The target is vacuolar ATP synthase subunit E from Pentapetalae, and the binder is a 92-residue minibinder. Both sequences are numbered from 1.

Target sequence: MQLNASRIKVLQAQDDVVSSMKEAASKELLNVSQDHHLYKKLLKDLIVQSLLRLKEPSVLLRFRKADQDLVEDVLDSAKEEYAEKANVYPPEIVLDNQVYLPPAPTHHNAHGSFCCGGIVMASRDGKIVCENTLDARLDVVFRKKLPQVLCPVISQLVFFFY
Starting binder sequence: EIRRITDEEEEEDEDEDDELFFIMIVILKAIPKYFNKKVAKVAKNGSASNSKKARKIARRVMAKLFFLFFKKIKSRERRRELVLLFRKILKQ

Structure prediction before any mutation:
Amino acid sequence: MQLNASRIKVLQAQDDVVSSMKEAASKELLNVSQDHHLYKKLLKDLIVQSLLRLKEPSVLLRFRKADQDLVEDVLDSAKEEYAEKANVYPPEIVLDNQVYLPPAPTHHNAHGSFCCGGIVMASRDGKIVCENTLDARLDVVFRKKLPQVLCPVISQLVFFFY
Amino acid sequence: EIRRITDEEEEEDEDEDDELFFIMIVILKAIPKYFNKKVAKVAKNGSASNSKKARKIARRVMAKLFFLFFKKIKSRERRRELVLLFRKILKQ
Repeated sequence: MQLNASRIKVLQAQDDVVSSMKEAASKELLNVSQDHHLYKKLLKDLIVQSLLRLKEPSVLLRFRKADQDLVEDVLDSAKEEYAEKANVYPPEIVLDNQVYLPPAPTHHNAHGSFCCGGIVMASRDGKIVCENTLDARLDVVFRKKLPQVLCPVISQLVFFFY
Repeated sequence: EIRRITDEEEEEDEDEDDELFFIMIVILKAIPKYFNKKVAKVAKNGSASNSKKARKIARRVMAKLFFLFFKKIKSRERRRELVLLFRKILKQ
């Protein structure tokens, strides 16, 4: 009984360390979308990457409402880059103005959905979705790449910081 | 219903890791800030020995993250950008 309770507290502290690091990274992500020059280049790259993954002649593209102008600015350039790389005719990209990705996190929406940036692309039938948001990419790194660095020392981090 | 691709398991792909370059930069900027705040709290709580040990562990984690990311990036220009960022972090 007491041993199991102590192990649960240790596991919770370890999760808190990782969650706090991820929160710090998420806060840094917000700075990205505030730099419009950098963010436009990133949006173009994410669109091209998503097109290469889907390889569909027509796709649906979702983005945050605040990002609409930036996405529209890079759309033709992204189509041309994809068409050249894949040696295909430029695809049709349909912008989804009916359903937007959640807005950037704020104090007001702390309990709701939020998105730090990026895009989501889908096949026209909606059955295949490529999620290419900054939040999703951060999650991949924290789930698949960071454990090999953090697991060996996570108990020491808990000891010193908690 | 929309189905997702992004969380599929896949083989190690060097080109995919280059596409993660942007997130690697974000992590390398954010994690040192996290550690600096935590180490400062340890020092404020009065244990100089624990503060020194915590800083050593934090530096080890940051170095391991750098080498993990650097190993995965093939682009010479992107590798140089990682090196410059890491040198700036070590000067803090």

Every structure and every outcome described here was computed: a structure prediction model's interface score, not a laboratory measurement, decided how each mutant compared.

The first mutant carried D7P. In the starting design, the binder's Asp7 sat in a loop near the N-terminus and made no steady contact with the target. The substitution was computed to be neutral, so Asp7 was kept. The modelled proline packed against the target's Ala136, Arg137 and Val140, but the binder's Arg4 lost its salt bridge with target Glu131. The new packing and the lost charge pair may roughly have offset each other.

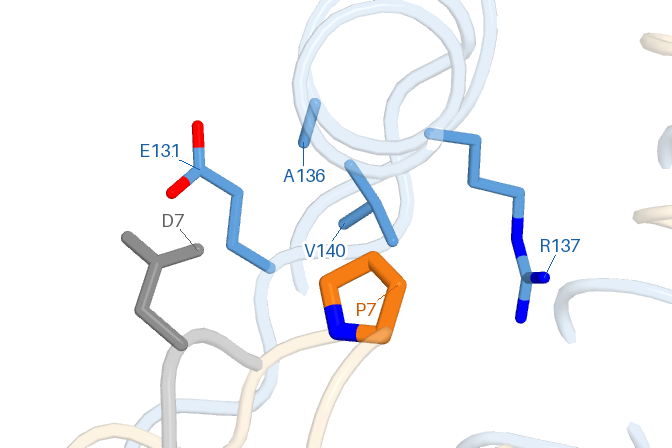
Close-up of D7P, with the old side chain in gray, the new one in orange and the target's Glu131, Ala136, Arg137 and Val140 in blue. Here and below, any dashes link polar atoms that lie close in one sampled model; the text counts only contacts that most of the models share.

V26P changed a residue in the binder's first helix, where Val26 packed against the target's Glu28 and Leu29. This mutant scored below the running best, and Val26 stayed. Pro26 still touched the same two residues, so lost local packing is not the explanation. Proline has no backbone N-H to give to a helix, which probably strained this one; nearby, the binder's Phe22 lost its contacts with target Val32 and Leu134.

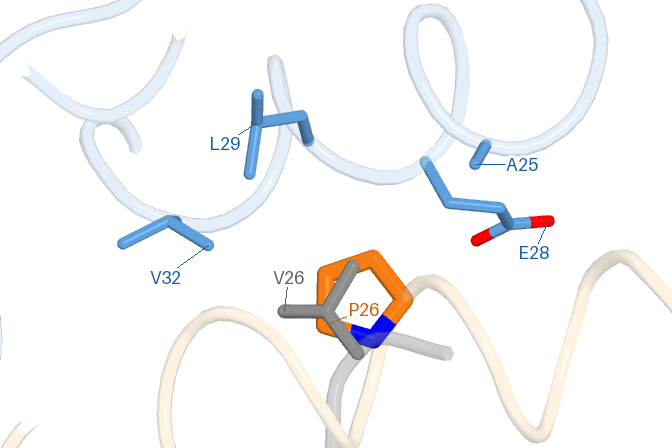
Close-up of V26P beside the target's Ala25, Glu28, Leu29 and Val32.

K38F replaced a lysine further along the same helix, where Lys38 lay against the target's Phe161. The substitution was predicted to destabilize the complex strongly, and it was dropped. The model no longer placed the binder with confidence, so there are no new contacts to interpret. An aromatic side chain facing a phenylalanine might have seemed reasonable, and the contacts do not explain the size of the loss.

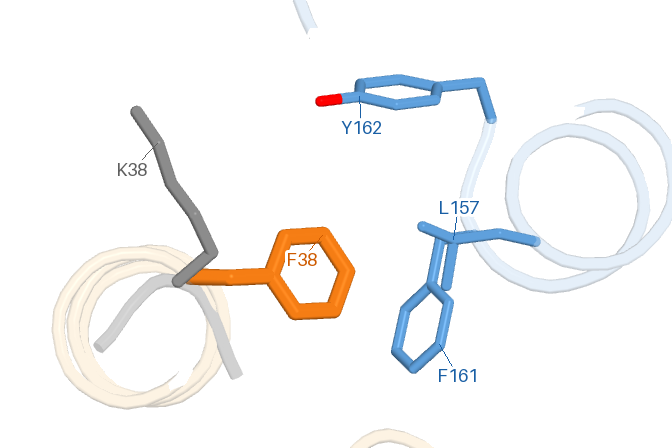
Close-up of K38F with the target's Leu157, Phe161 and Tyr162.

K29H acted on another first-helix lysine, Lys29, which rested against the target's Glu28. It was computed to be highly unfavorable, and Lys29 was retained. Again the binding pose was not reliable. Histidine is shorter than lysine and mostly uncharged at neutral pH, so a weaker match to acidic Glu28 is a plausible reason.

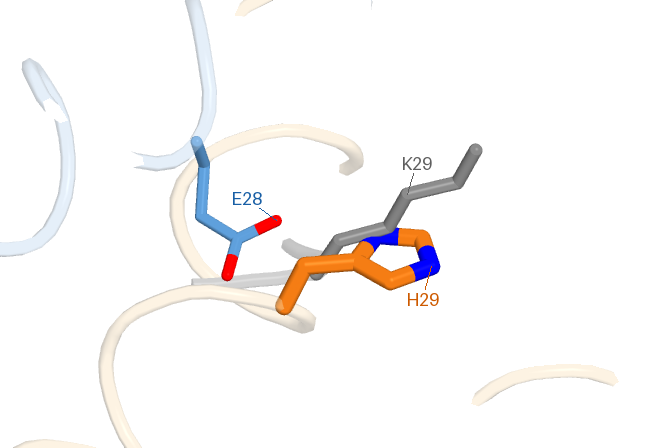
Close-up of K29H near the target's Glu28.

The following mutant combined E19D, F22L and K29M, all in the first helix. Glu19 hydrogen-bonded to the target's Gln49, and its backbone did so to Arg137; Phe22 packed among Val32, Leu38, Leu42 and Leu134; Lys29 lay against Glu28. Together the substitutions scored far below the running best, and none was kept. No trustworthy pose emerged. K29M removes a positive charge beside Glu28, as K29H largely does, but the trio cannot show which change did the damage.

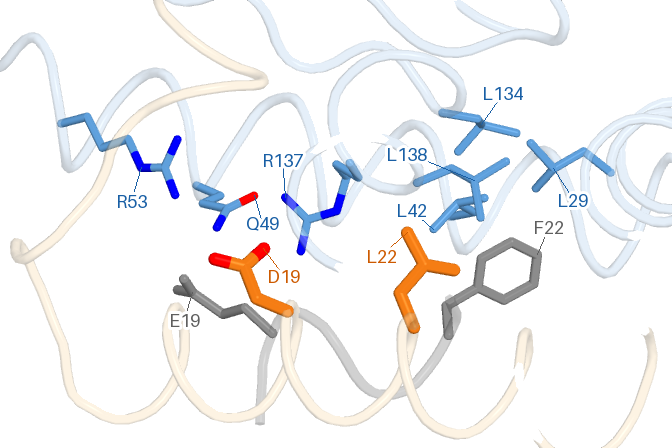
Close-up of F22L and E19D, with the target's Leu29, Leu42, Gln49, Arg53, Leu134, Arg137 and Leu138.

R4L, E19A and F69L were then combined. Arg4, on the binder's first strand, formed a salt bridge with target Glu131; Glu19 had the contacts just described; Phe69, in the second helix, packed on Val141. The score was essentially unchanged, and the three were not carried forward. Leu4 packed on Val129, Ala19 on Arg137, and Leu69 on Val141 and Lys145. Nonpolar contacts may have made up for the lost polar ones.

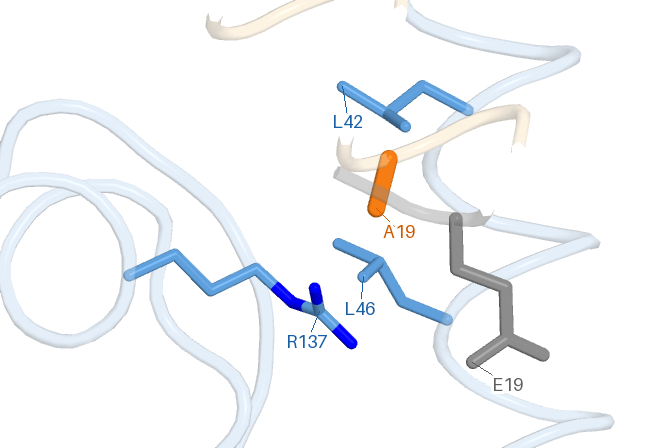
Close-up of E19A with the target's Leu42, Leu46 and Arg137.

I2R changed a loop residue next to the first strand, where Ile2 packed on the target's Val129. This substitution was predicted to stabilize the complex, and Arg2 joined the running best. The arginine packed on target Glu131 and formed a salt bridge with it. That pairing of opposite charges is the likeliest reason for the gain, although other contacts shifted too: the binder's Glu19 now paired with target Arg53, while Arg3 lost its backbone hydrogen bond to Val129.

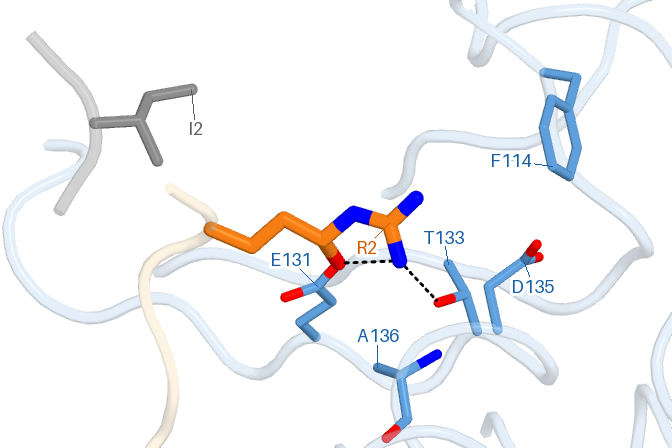
Close-up of I2R with the target's Phe114, Glu131, Thr133, Asp135 and Ala136.

D15N, E16N and L90M were made together. Asp15 and Leu90 had no steady target contact, and Glu16 only grazed the target's Val140. The mutant scored level with the running best, so all three original residues remained. None of the new side chains made a steady contact, which fits positions lying at or beyond the edge of the interface.

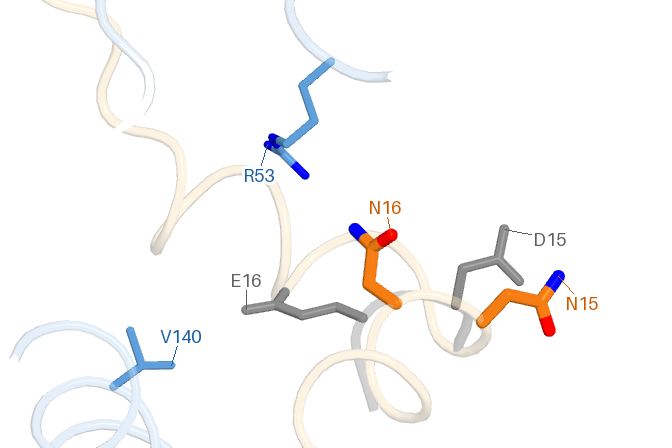
Close-up of E16N and D15N with the target's Arg53 and Val140.

R3K, K33L and F35V came next as a group. Arg3, on the first strand, ran lightly along the target's Lys127, Ile128 and Val129; Lys33 formed a salt bridge with Glu28; Phe35 packed on Met21, Leu157 and Phe161. Their combined effect was computed to be severely unfavorable, and all were rejected. The pose was too uncertain to read. Losing the charge pair at Lys33 and aromatic bulk at Phe35 may both have hurt, but the group does not separate them.

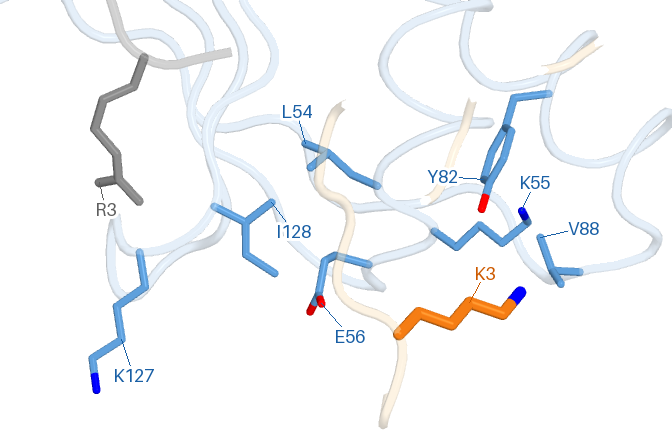
Close-up of R3K with the target's Leu54, Lys55, Glu56, Tyr82, Val88, Lys127 and Ile128.

E19V, F22V and N50Q formed another triple. In the running best, Glu19 paired with target Arg53 and also made a backbone hydrogen bond to Arg137; Phe22 packed on Val32, Leu42 and Leu134; Asn50, in the second helix, lay against Phe160. The mutant scored above the running best, and all three substitutions were carried forward. Val19 packed on Leu42, Leu46 and Arg137, Val22 kept Val32 and Leu42, and Gln50 made only light contact with Phe159 and Phe160. A nonpolar residue at 19 suits the two leucines, and the binder's Asp7 now formed a salt bridge with Arg53. The credit belongs to the set, since no part was tested alone.

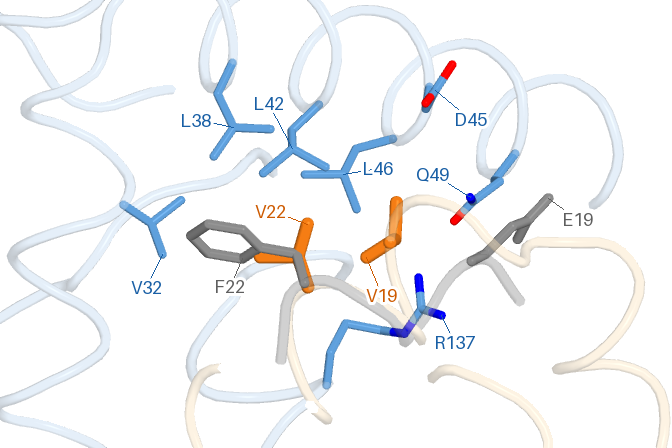
Close-up of E19V and F22V with the target's Val32, Leu38, Leu42, Asp45, Leu46, Gln49 and Arg137.

D15N, A54L and K64R were tried on this new background. Asp15 still touched nothing steadily, Ala54 in the second helix packed on the target's Phe160 and Phe161, and Lys64 packed on Val149. The change in score was negligible, and the running best stood. Leu54 met the same two phenylalanines, and Arg64 reached Pro152 as well as Val149. Similar contacts and an unchanged charge at 64 are consistent with the flat result.

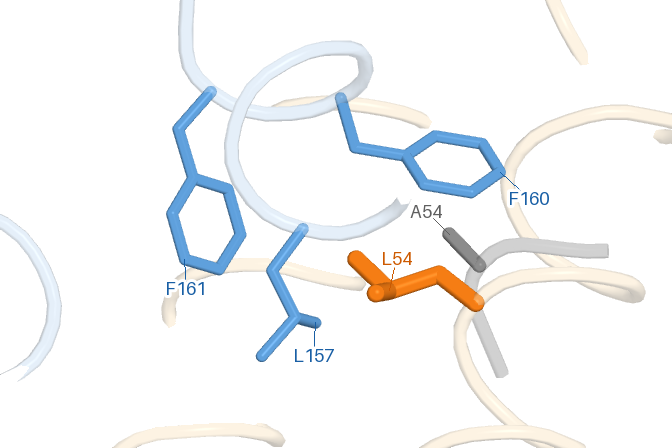
Close-up of A54L with the target's Leu157, Phe160 and Phe161.

F35L tested position 35 alone, where Phe35 packed on the target's Met21, Leu157 and Phe161. The substitution was predicted to make no real difference, and Phe35 was kept. Leu35 held on to Met21 and Phe161 but not Leu157. Leucine is also large and nonpolar, which probably explains why it was tolerated.

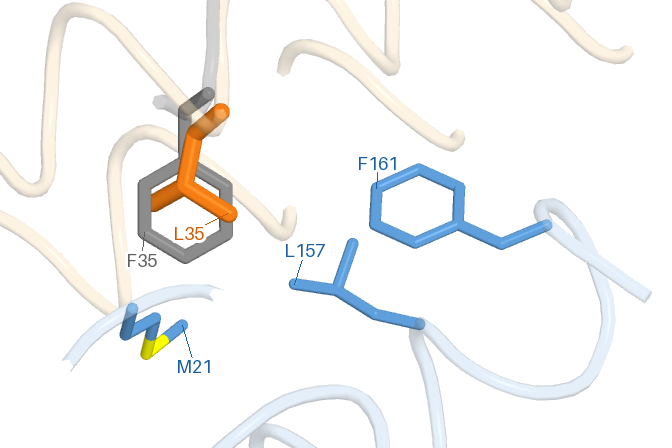
Close-up of F35L with the target's Met21, Leu157 and Phe161.

E16N was also examined alone; Glu16 had no steady target contact in this background. It was computed to be neutral and was not adopted. Asn16 made no steady contact either. Asp7 lost its salt bridge with target Arg53, yet the score hardly moved.

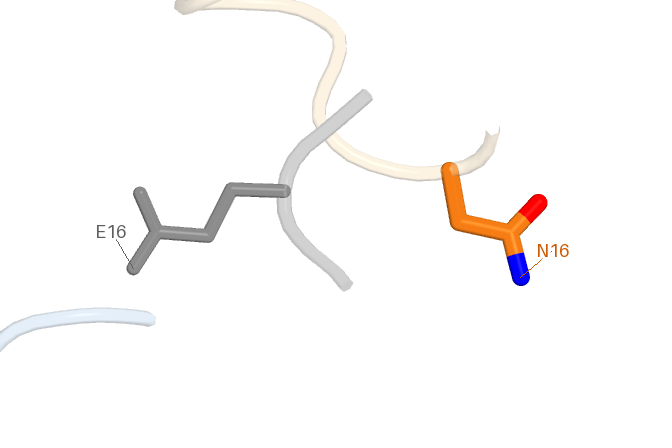
Close-up of E16N, where no target residue lies close enough to be drawn.

E1G, T6I and A54L were combined. Glu1 only brushed the target's Lys127, Thr6 had no steady contact, and Ala54 packed on Phe160 and Phe161. The mutant scored about the same as the running best, which was left unaltered. Ile6 gained packing on Asn132 and Arg137, while Leu54 kept its phenylalanine contacts. Asp7 again lost its pairing with Arg53, which may have canceled the gain.

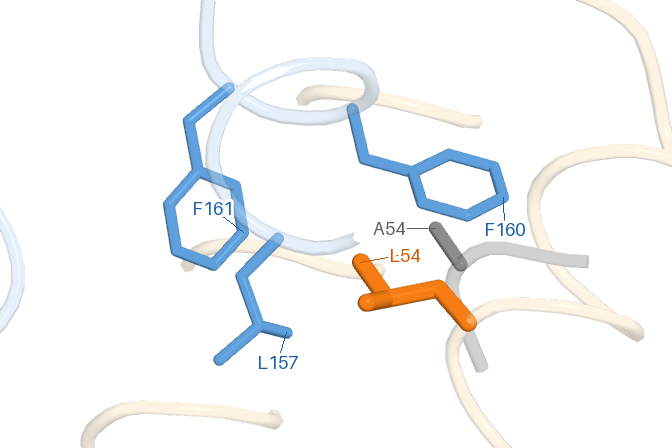
Close-up of A54L on this background, with the target's Leu157, Phe160 and Phe161.

R4F, I31N and F35R made up another triple. Arg4 lightly touched the target's Val129 and Glu131, Ile31 packed on Met21, and Phe35 packed on Met21, Leu157 and Phe161. Together they were predicted to destabilize the complex greatly, and none was kept. No dependable pose remained. Putting polar asparagine and charged arginine against nonpolar target residues is a likely cause, though the individual shares are unknown.

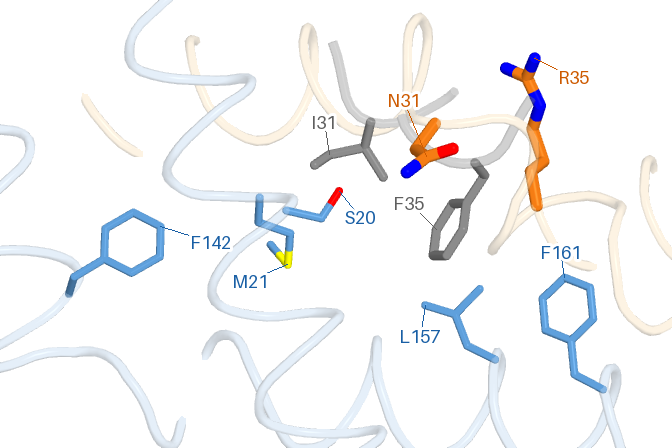
Close-up of F35R and I31N with the target's Ser20, Met21, Phe142, Leu157 and Phe161.

I23E, V26E and V39M all fell in the first helix. Ile23 packed on the target's Arg137, Leu138 and Val141, Val26 on Glu28 and Leu29, and Val39 on Phe161. This mutant scored far below the running best and was discarded. Glu23 did form a salt bridge with Arg137, but Glu26 came close to Glu28, which carries the same charge, and Met39 barely met Phe161. Burying acids among nonpolar residues, one of them beside another acid, probably outweighed the new pairing.

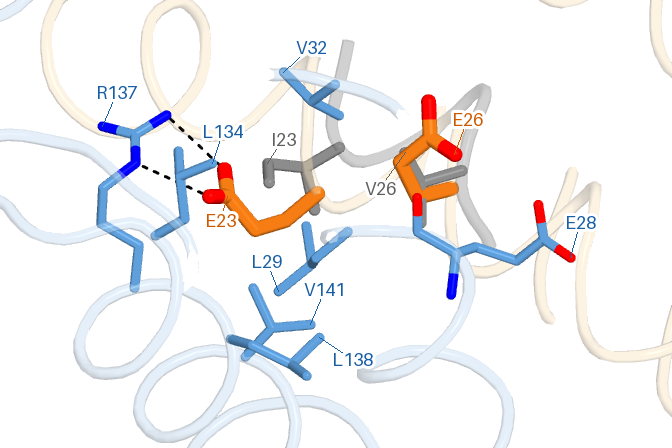
Close-up of I23E and V26E with the target's Glu28, Leu29, Val32, Leu134, Arg137, Leu138 and Val141.

D7P was tested again, now on a background where Asp7 formed salt bridges with the target's Arg53 and Arg137. The substitution scored level with the running best, so Asp7 stayed. Pro7 packed on Ala136, Arg137 and Val140, as it had before. Nonpolar packing may have compensated for the lost charge pairs.

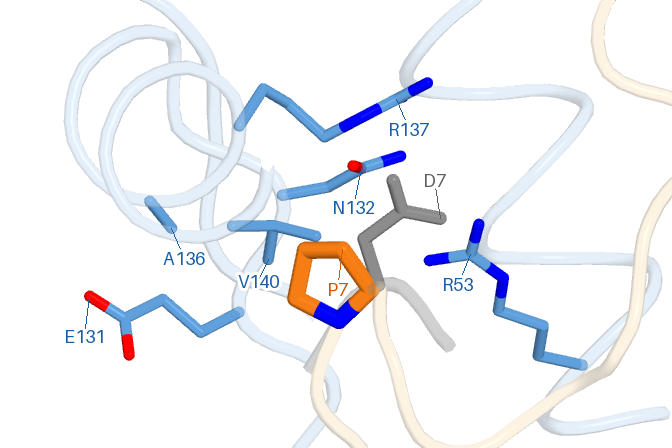
Close-up of D7P on this background, with the target's Arg53, Glu131, Asn132, Ala136, Arg137 and Val140.

The overall best was therefore the starting design with I2R, E19V, F22V and N50Q, and it was predicted to bind better than the start.

Best binder sequence: ERRRITDEEEEEDEDEDDVLFVIMIVILKAIPKYFNKKVAKVAKNGSASQSKKARKIARRVMAKLFFLFFKKIKSRERRRELVLLFRKILKQ

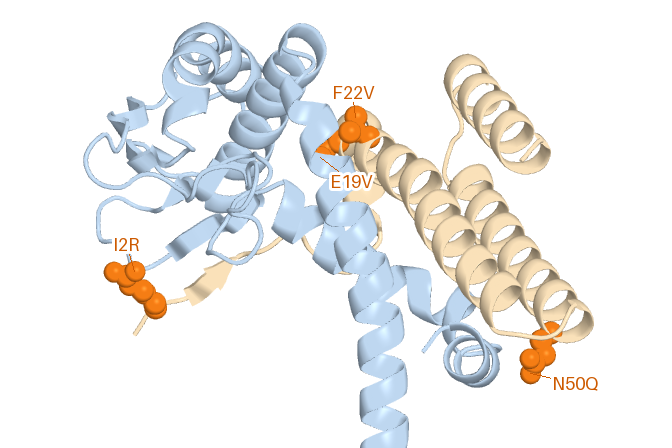
The whole complex, with the target in pale blue, the binder in pale orange and the side chains that differ from the start as orange spheres.

The predictions favor a binder whose first helix presents a nonpolar face to this target. Ile23, Val26, Ile27, Ile31, Phe35 and Val39 carry much of that contact, meeting target residues such as Met21, Leu29, Leu138, Val141, Phe142 and Phe161. Position 35 accepted leucine as well as phenylalanine, while position 26 did poorly with proline and, in a group, with glutamate. Valines at 19 and 22 worked as part of a favorable set. Charge matters around the edges: lysines at 29 and 33 suit target Glu28, and an arginine at 2 suits Glu131. Lys38 is also best kept, for reasons the contacts leave open. In the second helix, Ala54 and leucine seemed interchangeable against Phe160 and Phe161, and position 7 tolerated either aspartate or proline. The features to avoid are acids facing Glu28, proline within the first helix, and probably polar or charged side chains against the Met21 and Phe161 patch.